# Tuning a minibinder against Fusarium EthD

The binder covered a surface of Fusarium EthD (ethyl tert-butyl ether degradation protein) made of a helical stretch, the loop following it, the edge of a strand and a neighbouring loop.

Target: MSHQAFVLYPSGPSFDMDYYLKKHMPFVSAKFGPLGLKSWKIISFEEGAPFQVQATLEWDSIEAIDKAVASEAGKEVFGDVPNFYSEQPVLLKGPVVGAETISSS

Starting 65-residue binder: EVMNLRDIFKDPEYFEKYLRKLIRRLEELGESEERAEQIRRALEEYRENGLEEGLEVLEEIVREQ

Folding the sequences together gives this model.
């Protein structure tokens, strides 16, 4: 069973997507990969949405998420946010309680 | 489940460094002087009255965004 964390960036402020994809997310991979981060995806929402960007992060466990956020690595990752965004993101986490891959072959 | 800002900002020196970075970005972009002023207020409150009071101001700012 996978566990997911979400980082949602409210619309409004400038968001430096180039820095985010080229600097921040590789940094997140390096810092959180050893702590249980398995993969990430970035969604850029359409104009007018209440959030402009979402990171979807797949983790080994909720305990791994909590430990990573509380660690020195977590301070470094969260401390990088002002380099690309000027407000505070919304952070969510939880277990996947259902999933299905639907094939069309 | 929403993560608590207090869990992130336990270290006073880290809190100050974070706010200074944020102010710098806001000033360099020039896109919201109101937001820059709000963050400066949080930093000033931290410097005068400590981490708890600075965090209360930051939490209020976040609730309003």
């Amino acid at each position: 069973m996978s566990h997911q964390a979400f980082v949602l960036y409210p619309s409004g402020p400038s968001f430096d997507m180039d820095y985010y994809l080229k600097k921040h997310m590789p940094f997140v991979s390096a810092k959180f990969g050893p702590l249980g981060l398995k993969s990430w995806k970035i969604i850029s929402f359409e104009e007018g949405a209440p959030f402009q960007v979402q990171a979807t992060l797949e983790w080994d466990s909720i305990e791994a998420i909590d430990k990573a956020v509380a660690s020195e690595a977590g301070k470094e990752v969260f401390g990088d946010v002002p380099n690309f965004y000027s407000e505070q993101p919304v952070l969510l986490k939880g277990p996947v309680v259902g999933a299905e891959t639907i094939s069309s072959s | 489940e929403v993560m608590n800002l207090r869990d992130i900002f336990k270290d006073p020196e880290y809190f100050e460094k974070y706010l200074r970075k944020l102010i710098r970005r806001l000033e360099e972009l020039g896109e919201s002087e109101e937001r820059a002023e709000q963050i400066r207020r949080a930093l000033e409150e931290y410097r005068e009255n400590g981490l708890e009071e600075g965090l209360e101001v930051l939490e209020e700012i976040v609730r309003e965004q």

All structures and outcomes here reflect a prediction model's view of the interface, and none came from an experiment. Mutations always refer to the binder, and each mutant was compared with the parent sequence, the best design up to that point.

## The first helix and its flanking contacts

Asp11Leu and Leu22Glu replaced a salt bridge to target Lys75 and a leucine resting on target Ser86. The predicted outcome was a loss of binding. No reliable pose emerged; losing an ion pair or partly burying a charge could have been responsible.

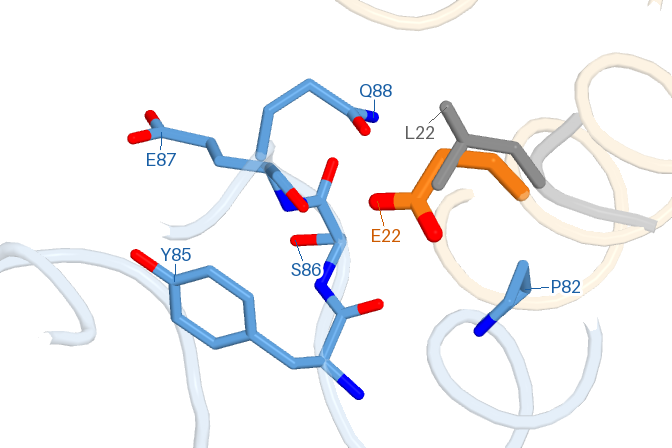
Leu22Glu near target Pro82 and Ser86, with the old side chain gray, the new one orange and target residues blue. The close-ups each come from a single predicted structure, whose polar contacts are dashed; the discussion ignores those that don't recur across predictions.

Glu1Pro and Tyr18Leu changed a residue paired backbone to backbone with target Lys93, and a ring that lay against target Pro82 and hydrogen-bonded to target Gln88. What they did to modelled binding was weaken it. The placement became uncertain, perhaps because leucine lacks tyrosine's reach and hydroxyl.

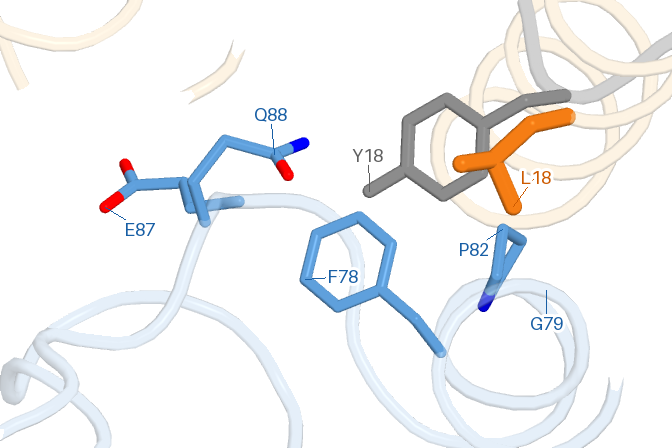
Tyr18Leu near target Pro82 and Gln88.

Tyr18Phe, Leu22Glu, Leu26Met and Leu29Gln altered that same tyrosine, both leucines on target Ser86, and a leucine grazing target Ser14. They left a weaker predicted binder with no settled pose. The missing hydroxyl and the charge at 22 were both plausible causes.

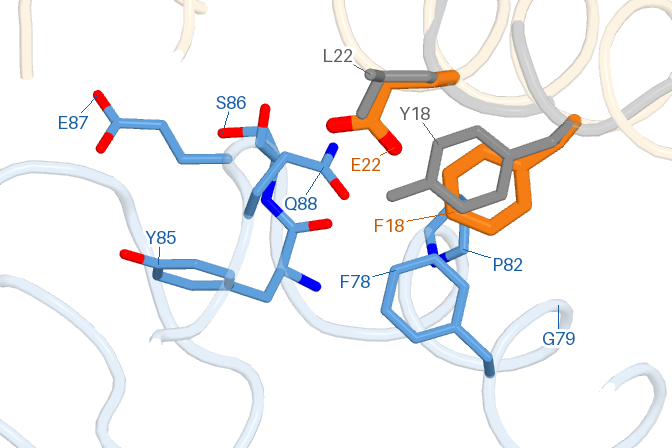
Tyr18Phe and Leu22Glu near target Pro82, Ser86 and Gln88.

Glu1Arg and Arg35Glu reversed the charges beside target Lys93 and Glu87, respectively. Prediction placed this mutant below the parent sequence. It docked unconvincingly, possibly because each new side chain faced a like charge.

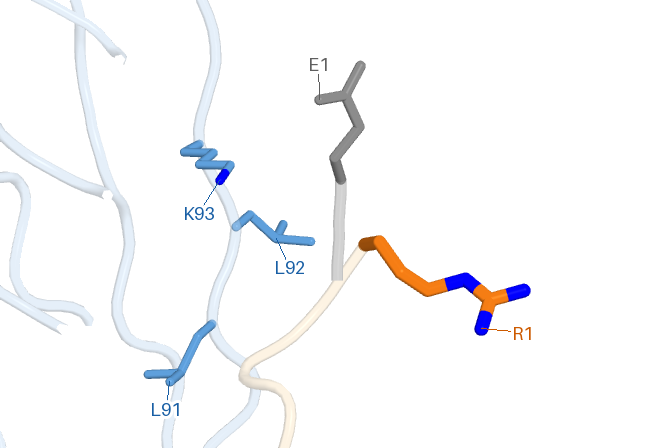
Glu1Arg near target Leu91, Leu92 and Lys93.

Tyr18Ser, Arg25Ile and Leu26His replaced the tyrosine on target Gln88, a leucine on target Ser86, and an arginine that hydrogen-bonded to the backbone of target Ser14, Asn83 and Phe84. Introducing them lowered predicted affinity. No clear pose remained, and isoleucine's side chain could not have supplied the arginine's bonds.

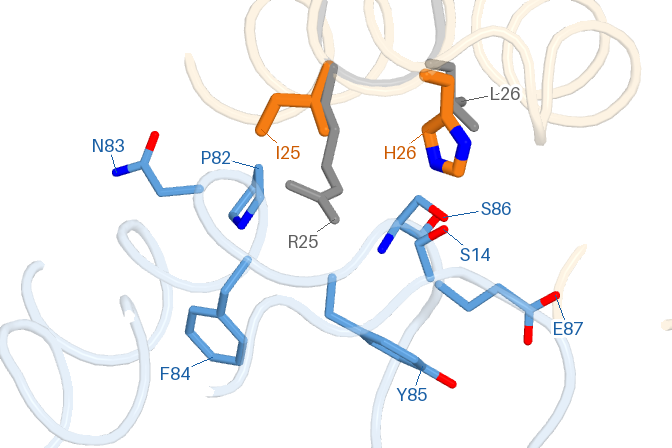
Arg25Ile and Leu26His near target Ser14, Asn83, Phe84 and Ser86.

## The strand edge and the surrounding helices

Met3Ile and Val62Ser changed a methionine lying on target Leu91 and Lys93 and a valine against target Gln88. The outcome was a large predicted gain in binding, and this became the parent sequence. Ile3 kept the backbone bond to target Leu91 and also reached target Val69, while Ser62 hydrogen-bonded to target Gln88. Binder Leu58 joined in against that glutamine, and binder Tyr14 traded its bonds to the backbone of target Lys75 and Gly79 for one to target Glu72. A branched side chain plausibly suited the greasy patch, and a hydroxyl the amide, but neither mutation was tested alone.

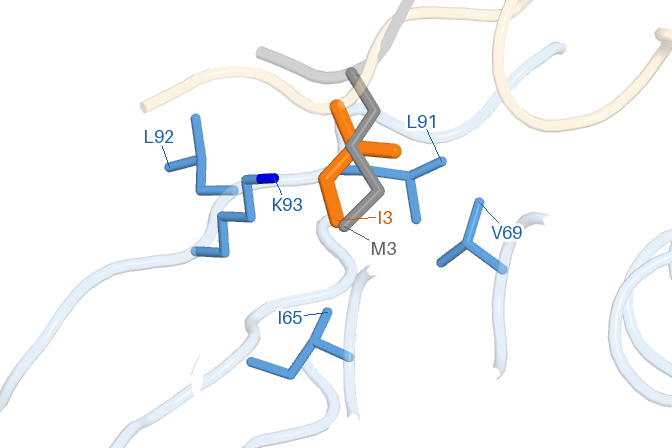
Met3Ile near target Val69, Leu91 and Lys93.

Tyr18Trp, Glu31Ala and Gln65Met replaced side chains at positions bonded to target Gln88, Ser14 and the Gln88 backbone, respectively. Their effect on computed binding was to weaken it sharply. The pose was unresolved, perhaps reflecting lost polar anchors or an oversized ring.

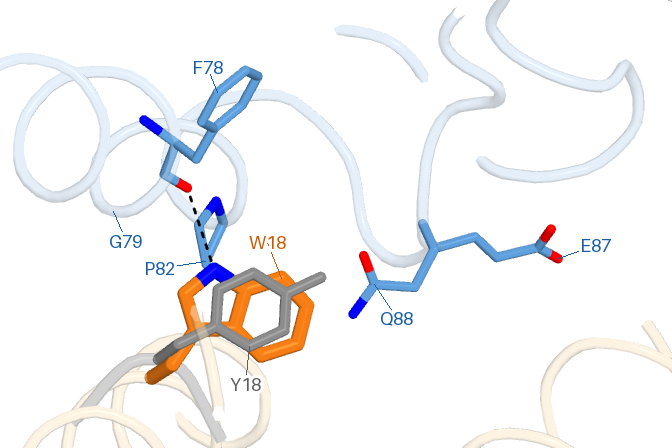
Tyr18Trp near target Pro82 and Gln88.

Glu1Ile, Tyr14Lys and Lys21Phe changed residues bonded to target Lys93, Glu72 and the Gly79 backbone, respectively. They left a much weaker predicted binder, without a dependable pose. Phenylalanine could not donate lysine's hydrogen bond, and Lys14 may have repelled target Lys75.

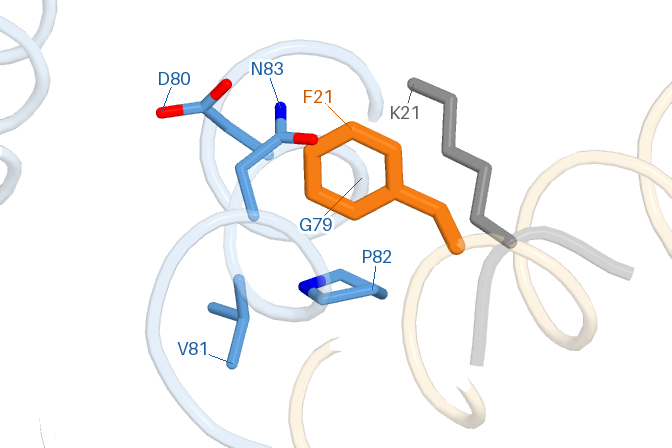
Lys21Phe near target Gly79 and Pro82.

Ile3Met, Lys10Glu, Tyr14Arg and Glu31Asp altered the isoleucine on target Val69 and Leu91, a lysine brushing target Ala70, the tyrosine on target Glu72 and Lys75, and the glutamate bonded to target Ser14. The prediction put them far below the parent sequence. With no trustworthy pose, the restored methionine, the positive charge at 14 and the shorter acid at 31 all remained suspects.

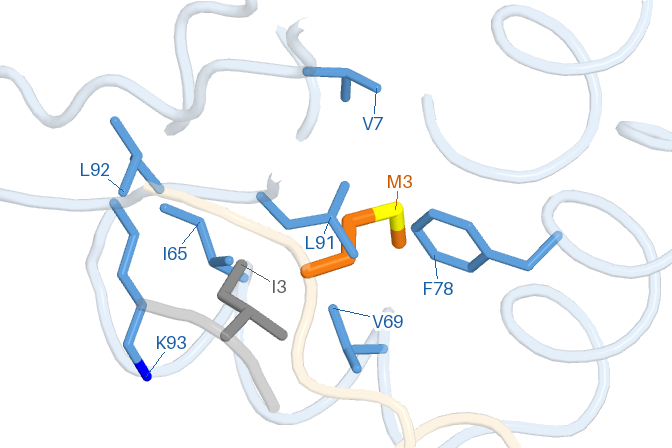
Ile3Met near target Ile65, Val69 and Leu91.

## The N-terminal loop and the adjoining helix

Leu5Met, Asp7Glu and Lys10Thr changed residues with only glancing contacts: Leu5 with target Gln88, Asp7 with target Val69 and Ala70, and Lys10 with target Ala70. Introducing them raised predicted affinity, and all were carried forward. Met5 settled against target Gln88, Thr10 brushed target Lys75, and Glu7 sat near the like charge of target Asp66. Methionine's flexible reach may have helped, though the contacts explained little else.

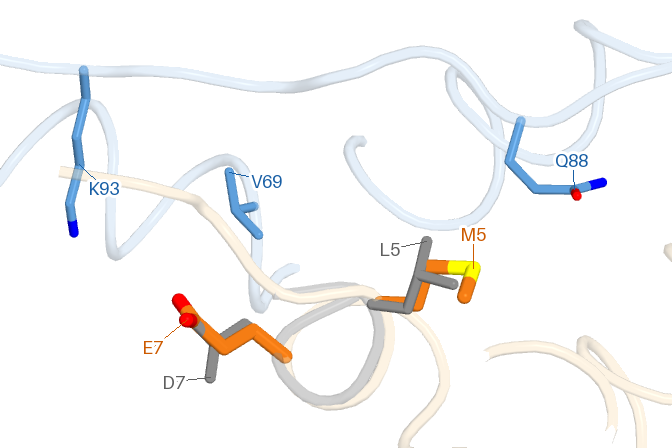
Asp7Glu and Leu5Met near target Val69, Gln88 and Lys93.

Val2Ala, Glu7Thr, Lys21Ser and Arg25Asn shortened the valine on target Leu92, the glutamate near target Asp66, and the two basic residues bonded to target backbone around Pro82. The computed outcome was a large loss of binding. The model could not place this mutant firmly; serine and asparagine were probably too short to reach that backbone.

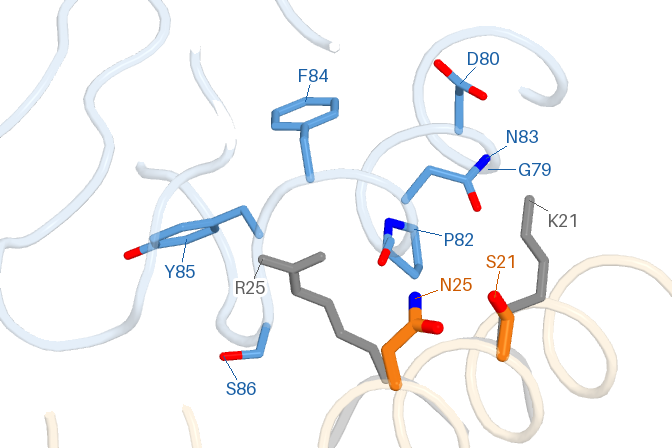
Arg25Asn and Lys21Ser near target Gly79, Pro82, Asn83 and Phe84.

Thr10Asp and Leu22Tyr replaced a light contact with target Lys75 and a leucine nestled against target Pro82 and Ser86. What they did to predicted binding was weaken it greatly. No convincing pose formed, and tyrosine may have crowded the leucine's space.

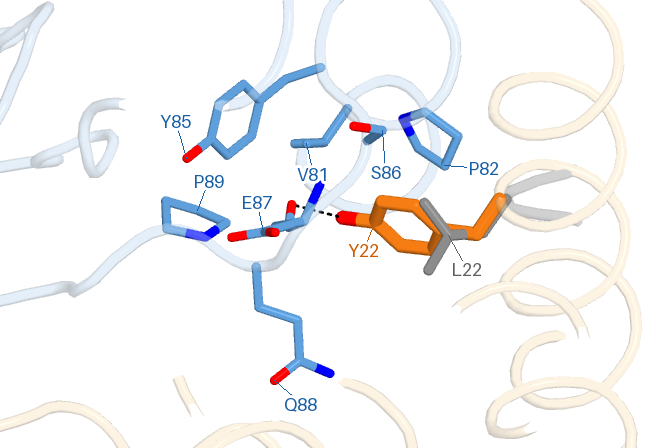
Leu22Tyr near target Pro82, Tyr85 and Ser86.

Glu7Tyr and Leu29Ser changed the acid near target Asp66 and the leucine skimming target Ser14. They left a far weaker modelled binder with an uncertain placement. Such marginal contacts did not explain the drop.

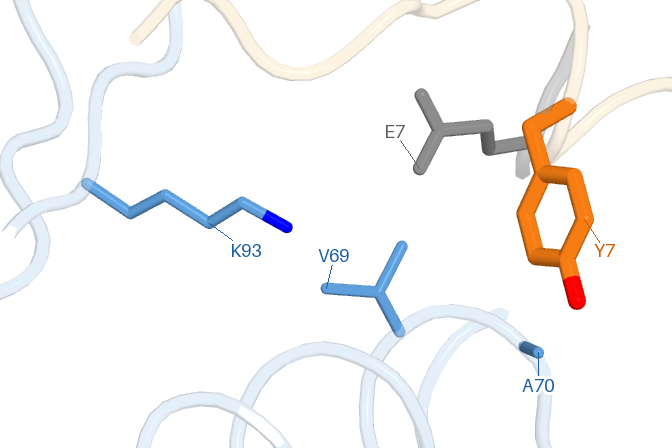
Glu7Tyr near target Val69, Ala70 and Lys93.

Val2Tyr and Arg25Thr replaced the valine on target Leu92 and the arginine lying along target Pro82, Phe84, Tyr85 and Ser86. This mutant was computed to fall far below the parent sequence. It lacked a credible pose, like the earlier mutants without Arg25, suggesting that the arginine's length and hydrogen-bond donors mattered.

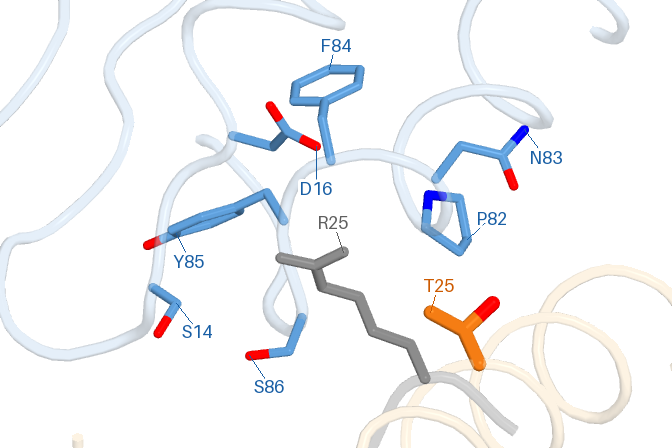
Arg25Thr near target Ser14, Asn83 and Phe84.

Val2Arg and Asn4Arg changed that same valine and an asparagine with no lasting target contact. Introducing them raised predicted affinity, giving a new parent sequence. Arg2 only grazed target Val90, Leu91 and Leu92, and Arg4 made no consistent contact. However, binder Thr10 gained a hydrogen bond to target Lys75, binder Gln65 gained one to target Gln88, and binder Glu7 was no longer close to target Asp66. The benefit may therefore have come indirectly, through a shift in the loop.

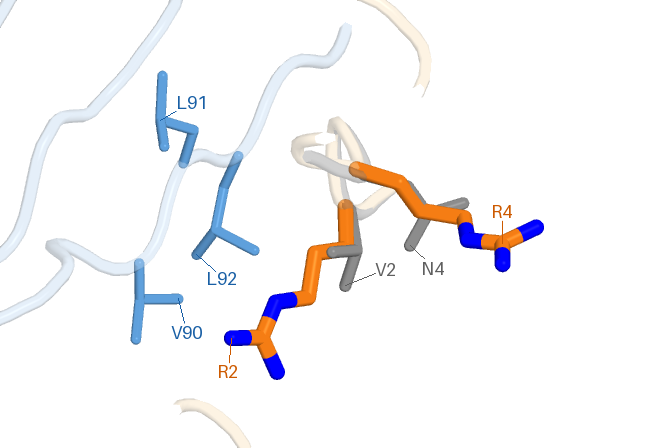
Val2Arg and Asn4Arg near target Val90, Leu91 and Leu92.

Glu1Ser, Leu29Lys and Glu34Arg replaced a glutamate now salt-bridged to target Lys93, the leucine beside target Ser14, and a residue without stable target contact. The predicted outcome was no real change in binding, so the parent sequence stayed. Ser1 kept the backbone bond to target Lys93, suggesting that the salt bridge was dispensable. Lys29 remained peripheral and Arg34 unengaged, while a few hydrogen bonds shifted elsewhere.

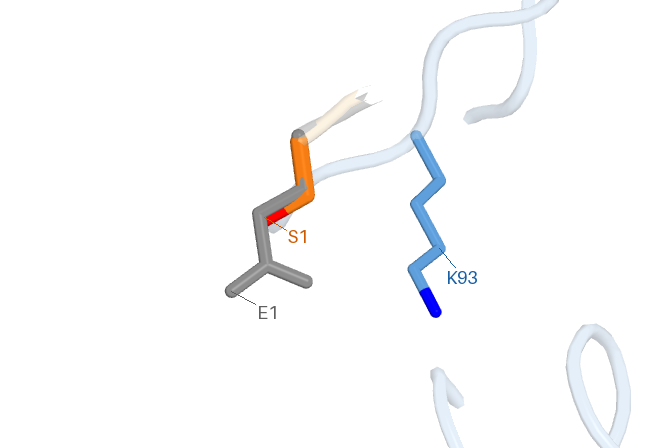
Glu1Ser beside target Lys93.

Glu1Ser and Glu34Arg, at those same sites, were then combined with Asp11Ser and Tyr14Ala. Asp11 had rested on target Lys75, while Tyr14 had bonded to target Glu72 and lain against target Lys75 and Glu76. The mutations strengthened predicted binding and were kept. Ser11 only brushed target Lys75, Ala14 sat against it, and binder Phe9 gained contact with target Gly79. Smaller side chains may have let the binder settle closer. Comparison with the previous mutant pointed to positions 11 and 14, though Leu29Lys could have masked a gain there.

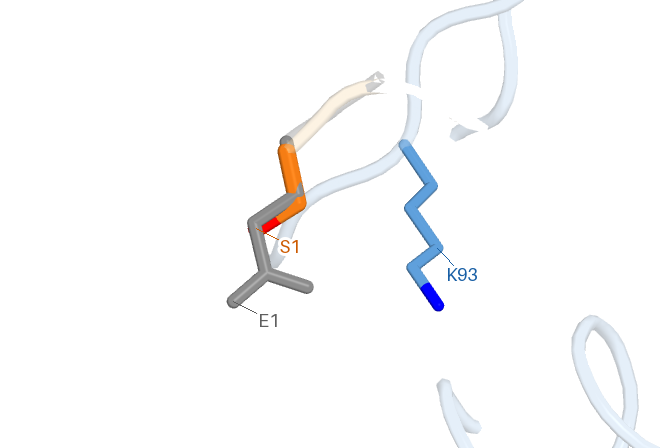
Glu1Ser next to target Lys93.

## The whole interface

That last mutant was the best overall, with a confidently modelled interface and far better predicted binding than the starting design.

Final binder: SRIRMREIFTSPEAFEKYLRKLIRRLEELGESERRAEQIRRALEEYRENGLEEGLEVLEEISREQ

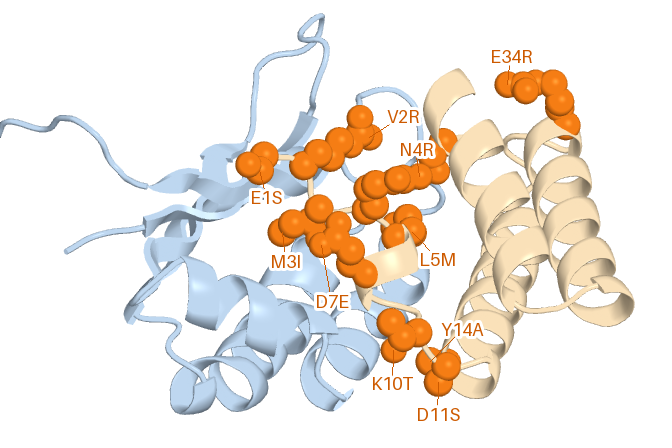
The final complex, with the target pale blue, the binder pale orange and side chains that differ from the start shown as orange spheres.

The predictions favored a binder that paired its backbone with target Leu91 and Lys93, placed a branched hydrophobe (Ile3) by target Val69, and covered target Phe78 with Ile8 and Phe9. Around target Gln88, they favored hydrogen bonds from binder Tyr18, Ser62 and Gln65, with packing from Met5 and Leu58. Near target Lys75, small neutral residues at binder positions 10, 11 and 14 did well.

Along the target stretch from Gly79 to Glu87, the best designs kept long donors (Lys21 and Arg25) for the backbone, Leu22 and Leu26 against target Ser86, and Arg35 opposite target Glu87. Binder Glu31 held target Ser14.

Since every mutation was made alongside others, the warnings were tentative. The predictions argued against shortening Arg25, replacing Tyr18, Lys21 or Glu31, and putting an acid or a large ring at 22, a positive charge at 14 or an acid at 35.